The target was a bacterial protein from Bacillota, annotated as containing a putative thiamin/hydroxymethyl pyrimidine-binding YkoF domain. Its binding site spread across several strands, the adjoining loops and the edge of a helix. The binder was a 69-residue miniprotein that met this surface with two helices. All structures and outcomes here came from computation rather than measurement, and real binding may differ.

Target sequence: MAIHLKNYQKKGVNSLLSCEVSLFPLEVVNSDAIINQSLESLKSTGIKHEIGNQSTYLYSESPEQIWNGLQTIYREAAKAGTEFSMVINLSNNT

Starting binder sequence: SLSPGEEGERRAARRRMLIGQLKALGRVVERYLERLERAAGDEEKRARIKKDMRRAVNLMERTVREIRQ

Folding the sequences together gives this model.
């Protein structure tokens, strides 16, 4: 998976980042619960997000907040102890 | 505020990103198909795998539609 991060700080220039993340549990007995619990964990991060049918969208001017949101999703999903895949697209939408 | 050249570059970059997403989703579907093969004879498990796989396929369909825009 290739991730392109183009947000770099220049004086007088800020970029709004958007990230589309989709979580795919591969052990399917509890897949809906894993997804729902992982997405609920985003609320504690404060990151602006929109939950869609197939994907969740994260928005921030801070790459660090995007990585924190992704890491939060990962950590919560990993608590189930089962295999999953995350598909991530990141864009600086300038 | 974007010039025509900047708009063209943004659209091309978005298209490349969407193609990358489509490739990644293909790998996800491949993983579900492997699981489906190993679940031969387990109707309940096979049904759950197909449900989760459909979500990946639905996202692929949306991604293709966005590439065509």

In the starting model, binder L25, V28, Y32, R55 and A56 surrounded the target's F24. The target's acidic E20, E27 and E83 paired with binder arginines. Each variant was made from the best design so far, the incumbent, and compared with it.

The first variant, K45R/L59F, was predicted to boost binding and became the incumbent. In the binder's second helix, K45 had only grazed target V28, whereas R45 formed a salt bridge with target E27. L59 had rested against target Q54, and the broader phenylalanine also covered E20, S22 and S55. Either the charge pair or the wider coverage could have explained the gain.

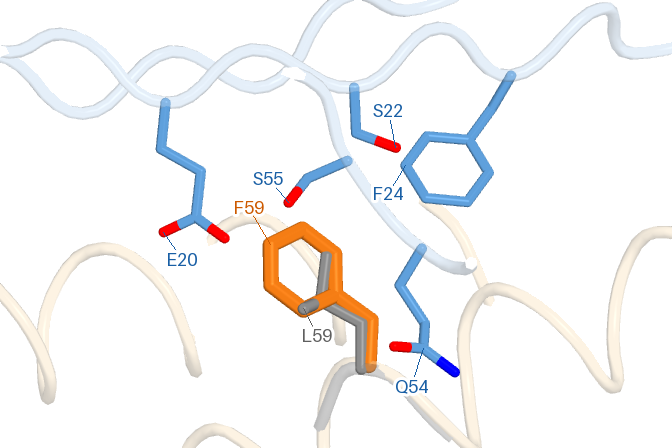
L59F beside target E20, S22, F24, Q54 and S55, with the old side chain gray, the new one orange and target residues blue. Throughout, dashed lines are the polar contacts of just the one model drawn; some don't hold up in repeat predictions, and the text doesn't count them.

R55D/R62Y was strongly disfavored by the calculation. R55 had lain against target F24 and hydrogen-bonded to the backbone of L23 and Q54. Aspartate lost these contacts and put a negative charge near target D32. Tyrosine at 62 touched target Q54 but gave up the salt bridge to E20 and the hydrogen bonds to S55 and Y57. Both losses plausibly contributed.

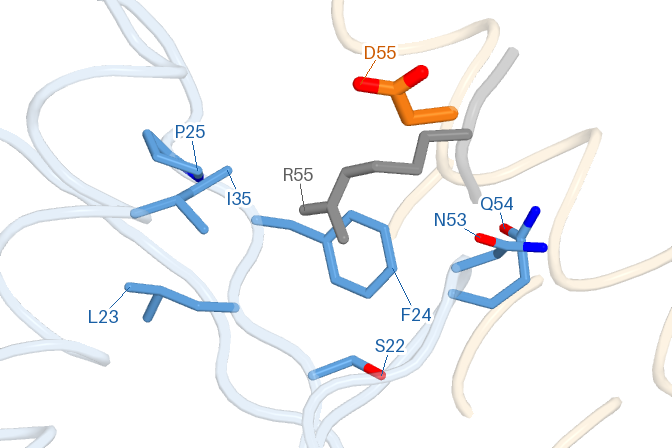
R55D with target L23, F24, N53 and Q54.

L25M, in the first helix, underperformed in silico. Methionine kept leucine's contact with target F24 and also reached V87, so the contacts did not explain the decline. The more flexible chain may have cost more to hold in place.

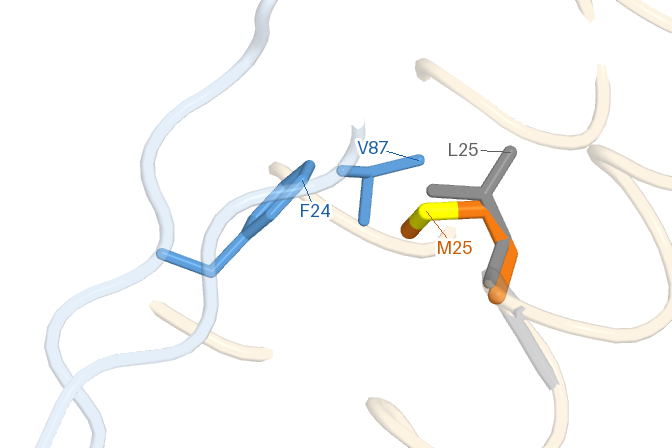
L25M with target F24 and V87.

V28H made the binder much less likely to bind, by the model. The valine had sat against target F24, and with histidine the complex could not be modelled reliably. A larger, polar ring probably fitted poorly in this hydrophobic spot.

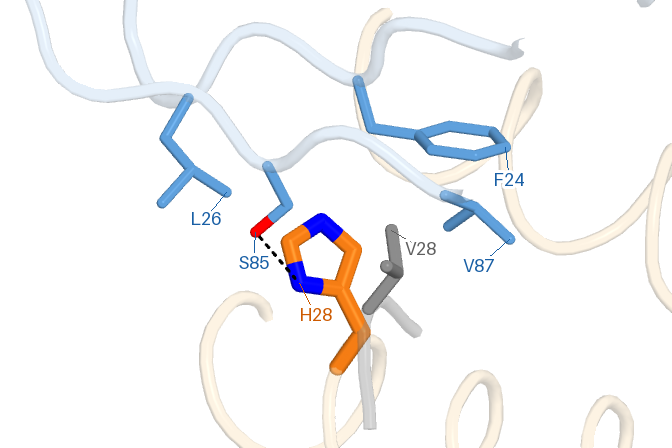
V28H with target F24, L26, S85 and V87.

K51R/R55V was expected to hurt binding. K51 had formed a salt bridge with target D32, but arginine found no lasting partner. Valine at 55 still touched target F24, although its hydrocarbon side chain could not replace arginine's hydrogen bonds to the target backbone. The two effects could not be separated.

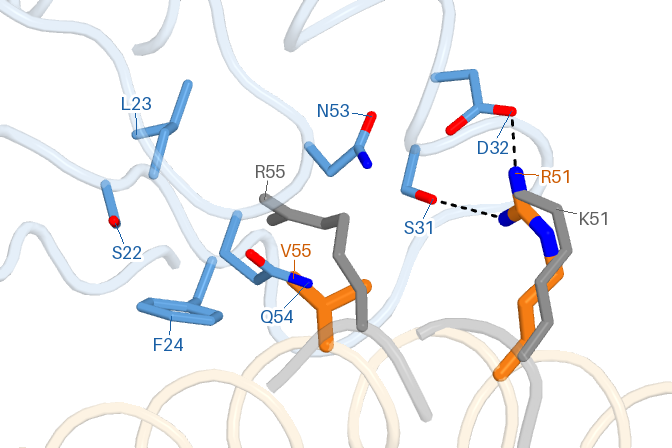
K51R/R55V with target L23, F24, S31, D32 and Q54.

D52F was predicted to diminish binding sharply. The aspartate, in the second helix, had hydrogen-bonded to target S31, and the phenylalanine variant had no dependable placement on the target. The position seemed to need a small polar group rather than a bulky ring.

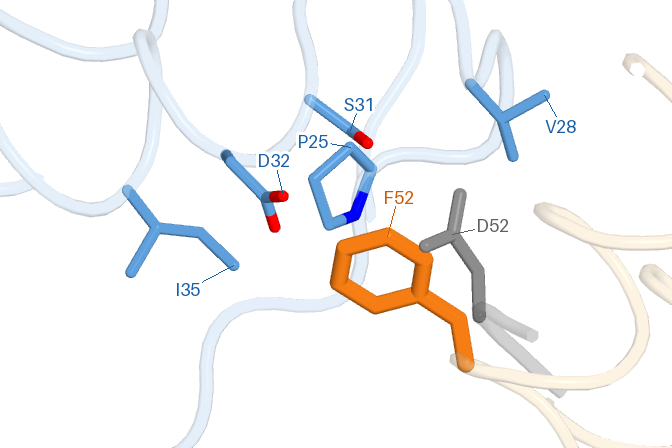
D52F with target P25, V28, S31, D32 and I35.

F59Y performed about as well as the incumbent in silico and was not kept. Tyrosine preserved the ring's contacts with target E20, S22, Q54 and S55, and its hydroxyl added a hydrogen bond to E20. That bond may only have repaid the cost of taking both groups out of water.

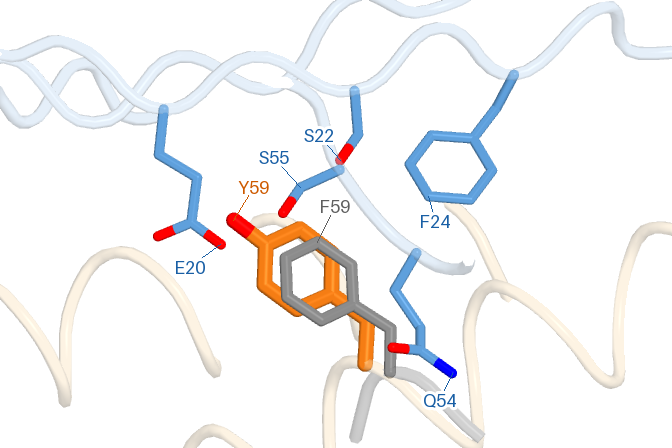
F59Y with target E20, S22, Q54 and S55.

Y32E/R62E was heavily disfavored by the calculation. Binder Y32 had covered target F24 and L26 and hydrogen-bonded to the backbone of P25, while R62 had paired with target E20. The model could not settle on a bound arrangement for the variant. Losing the ring and bringing negative charge to an acidic surface were both plausible causes.

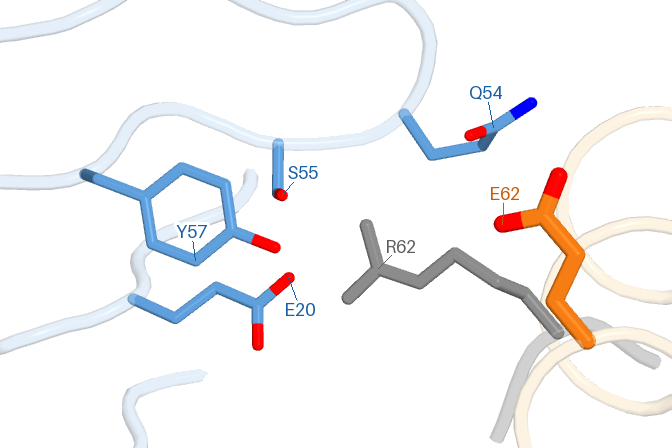
R62E with target E20, Q54, S55 and Y57, the variant laid onto the earlier design's pose.

K51H left predicted binding essentially unchanged, and the incumbent stayed. Histidine only brushed target D32, where lysine had formed a salt bridge. That bridge therefore appeared to be worth little, as is common for charge pairs exposed to water.

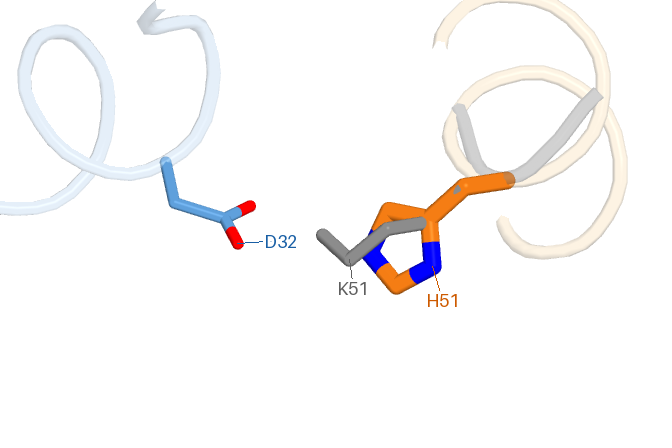
K51H with target D32.

Y32D/R48H underperformed badly in silico. The changes removed the tyrosine from target F24, P25 and L26 and replaced an arginine that had leaned on target V29, and the resulting binding mode was uncertain. As with Y32E, an acid seemed a poor substitute for the ring, though neither change at 32 was tested alone.

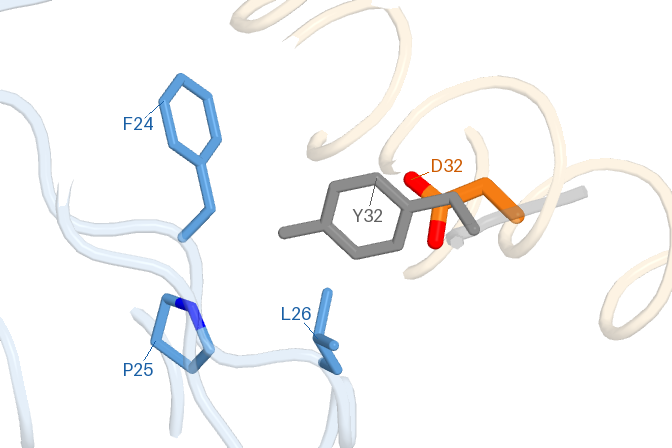
Y32D with target F24, P25 and L26.

R45D/F59M was neither favored nor disfavored by the calculation and was set aside. Aspartate lost the salt bridge to target E27, but binder R31 and R38 took up that partner as R35 let go of it. Methionine lay against target S22, F24 and Q54, leaving E20 and S55. Neighboring arginines apparently could stand in for R45, and position 59 did not strictly require a ring.

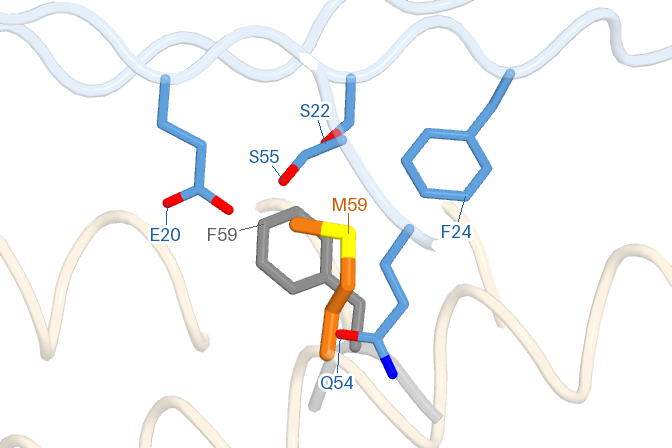
F59M with target E20, S22, F24, Q54 and S55.

A24W was expected to hurt binding severely. The alanine, in the first helix, had made only slight contact with target V87, and tryptophan left the model without a trustworthy complex. That light contact probably marked a narrow gap with no room for an indole ring.

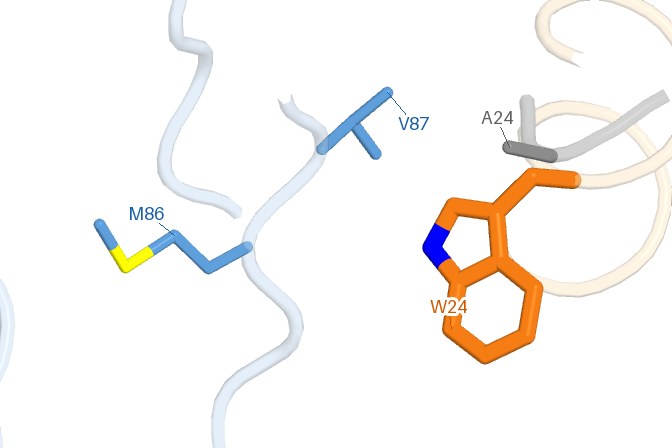
A24W with target M86 and V87.

With R10Q, the binder was about as likely to bind as before, by the model, so arginine was retained. R10 had hydrogen-bonded to the backbone of N93 and T94 at the target's C-terminus, while glutamine scarcely reached T94. Bonds to a chain end, which is often mobile, seemed to add little.

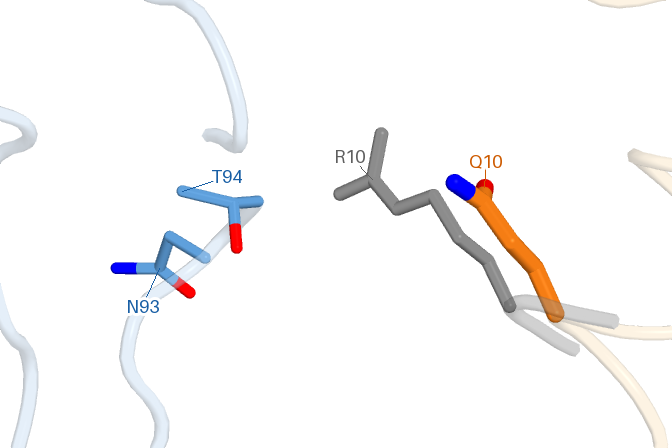
R10Q with target N93 and T94.

A56L was predicted to diminish binding greatly. Leucine touched target F24 as alanine had, but binder R55 lost its contact with that ring, and binder V28 gained one with target S85. The extra bulk likely disturbed the close fit around F24.

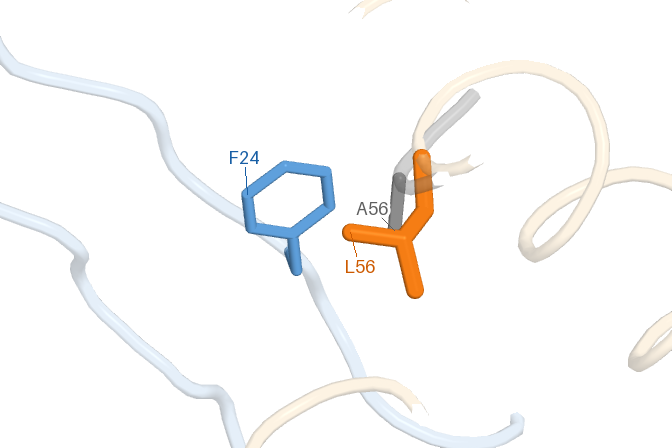
A56L with target F24.

F59W was disfavored by the calculation. Tryptophan kept the phenylalanine's contacts, hydrogen-bonded to target E20 and extended to F24 and V87, while binder R62 lost its hydrogen bond to target S55. Since phenylalanine and tyrosine were both accommodated, the larger ring may have crowded the site despite touching more of it.

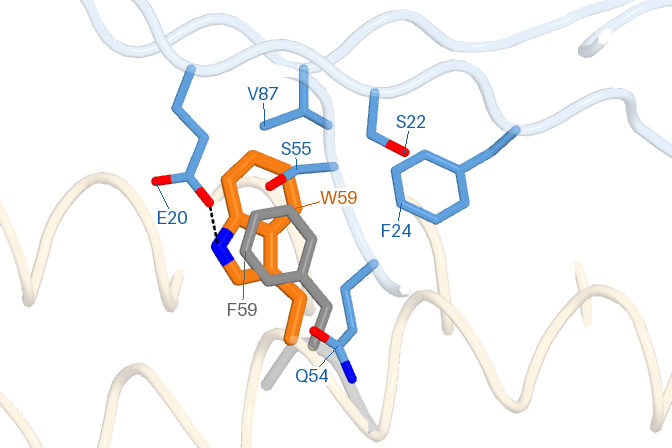
F59W with target E20, S22, F24, Q54, S55 and V87.

Q21R/D52N outperformed the incumbent in silico and replaced it. Q21, in the first helix, had hydrogen-bonded to target N89, whereas arginine formed a salt bridge with E20 and a hydrogen bond with Y57. N52 exchanged aspartate's bond to target S31 for bonds to the backbone of L26 and V28. Its amide could donate hydrogen bonds as well as accept them, and it removed a negative charge near target D32. Binder R48 also paired with target E27, while F59 drew away from E20 and S22. Both changes suited an acidic surface, but neither could be credited alone.

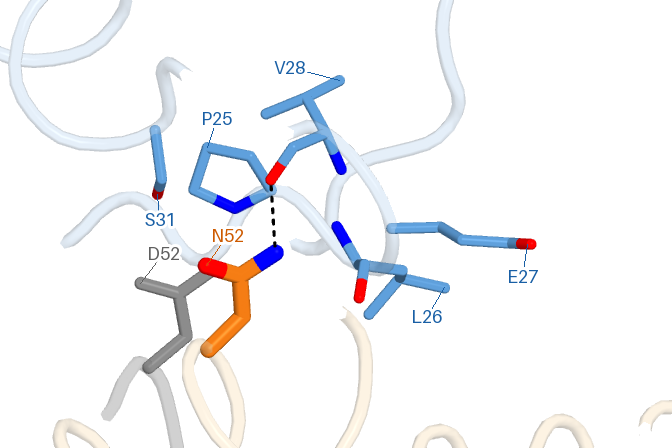
D52N with target P25, L26, E27, V28 and S31.

R31M/R55L was far less likely to bind, by the model. Binder R31 had lain along target L26 and paired with E83, but methionine merely skimmed S85. L55 lost the bonds to the target backbone and the contacts with F24 and I35. Every replacement of R55 had now accompanied a decline, which suggested that it mattered, although each came with a second change.

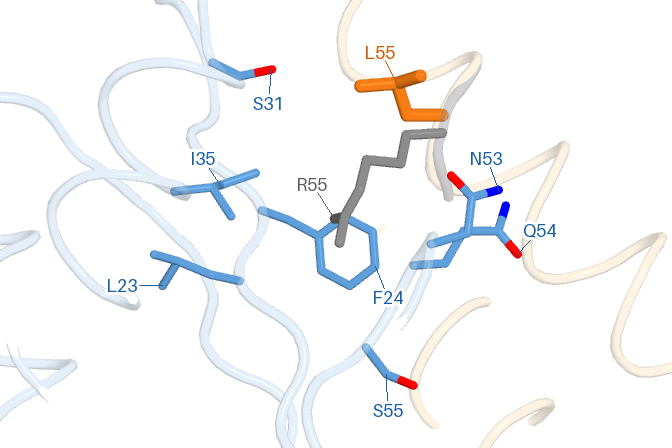
R55L with target L23, F24, S31, I35 and Q54.

R45K/F59N underperformed by a wide margin in silico. R45 had paired with target E27 and F59 had rested on Q54 and S55, but no reliable complex emerged for the variant. Lysine kept the positive charge and had been present in the starting design, so suspicion fell mainly on the small, polar asparagine, although it was not tested alone.

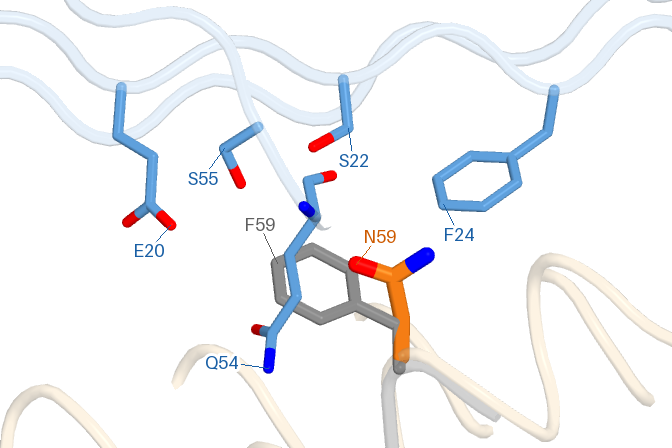
F59N with target E20, S22, F24, Q54 and S55.

R27F was expected to help binding and became the incumbent. Neither side chain at this first-helix position made a persistent contact with the target. Elsewhere, binder R35 settled against target L26, and N52 moved a hydrogen bond from the backbone of target L26 to that of E27. These shifts did not clearly explain the gain, which may have been indirect.

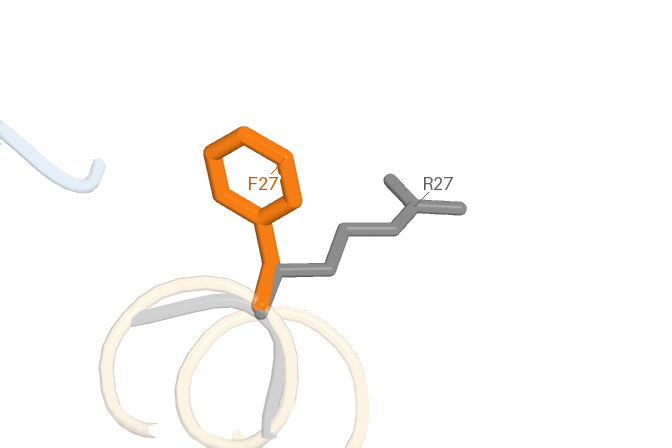
R27F, with no target residue near enough to be drawn.

The best design overall carried Q21R/R27F/K45R/D52N/L59F. It far outperformed the starting binder in silico, and its interface was modelled with confidence.

Final binder sequence: SLSPGEEGERRAARRRMLIGRLKALGFVVERYLERLERAAGDEERRARIKKNMRRAVNFMERTVREIRQ

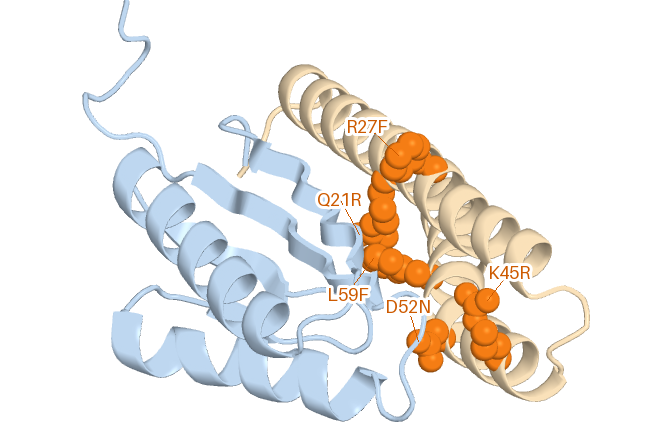
The whole final complex, with the target pale blue, the binder pale orange and the side chains that differ from the start as orange spheres.

The predictions favored a close, largely hydrophobic fit around target F24, made by binder L25, V28, Y32 and A56, with the small A24 against target V87. Position 59 suited a hydrophobic or aromatic side chain of moderate size, such as phenylalanine, tyrosine or methionine. Around this core, the favored design offered arginines to the target's acids: R21 to E20, R31 and R35 to E83, and R35, R45 and R48 to E27. R55 and the compact N52 supplied hydrogen bonds to the target backbone, while R10 and K51 appeared to matter little. The calculations argued against added bulk at 24, 28, 52 and 56, methionine at 25 and tryptophan at 59. With less certainty, because the changes came in pairs, they also argued against replacing R55, putting asparagine at 59 or placing acids at 32 and 62.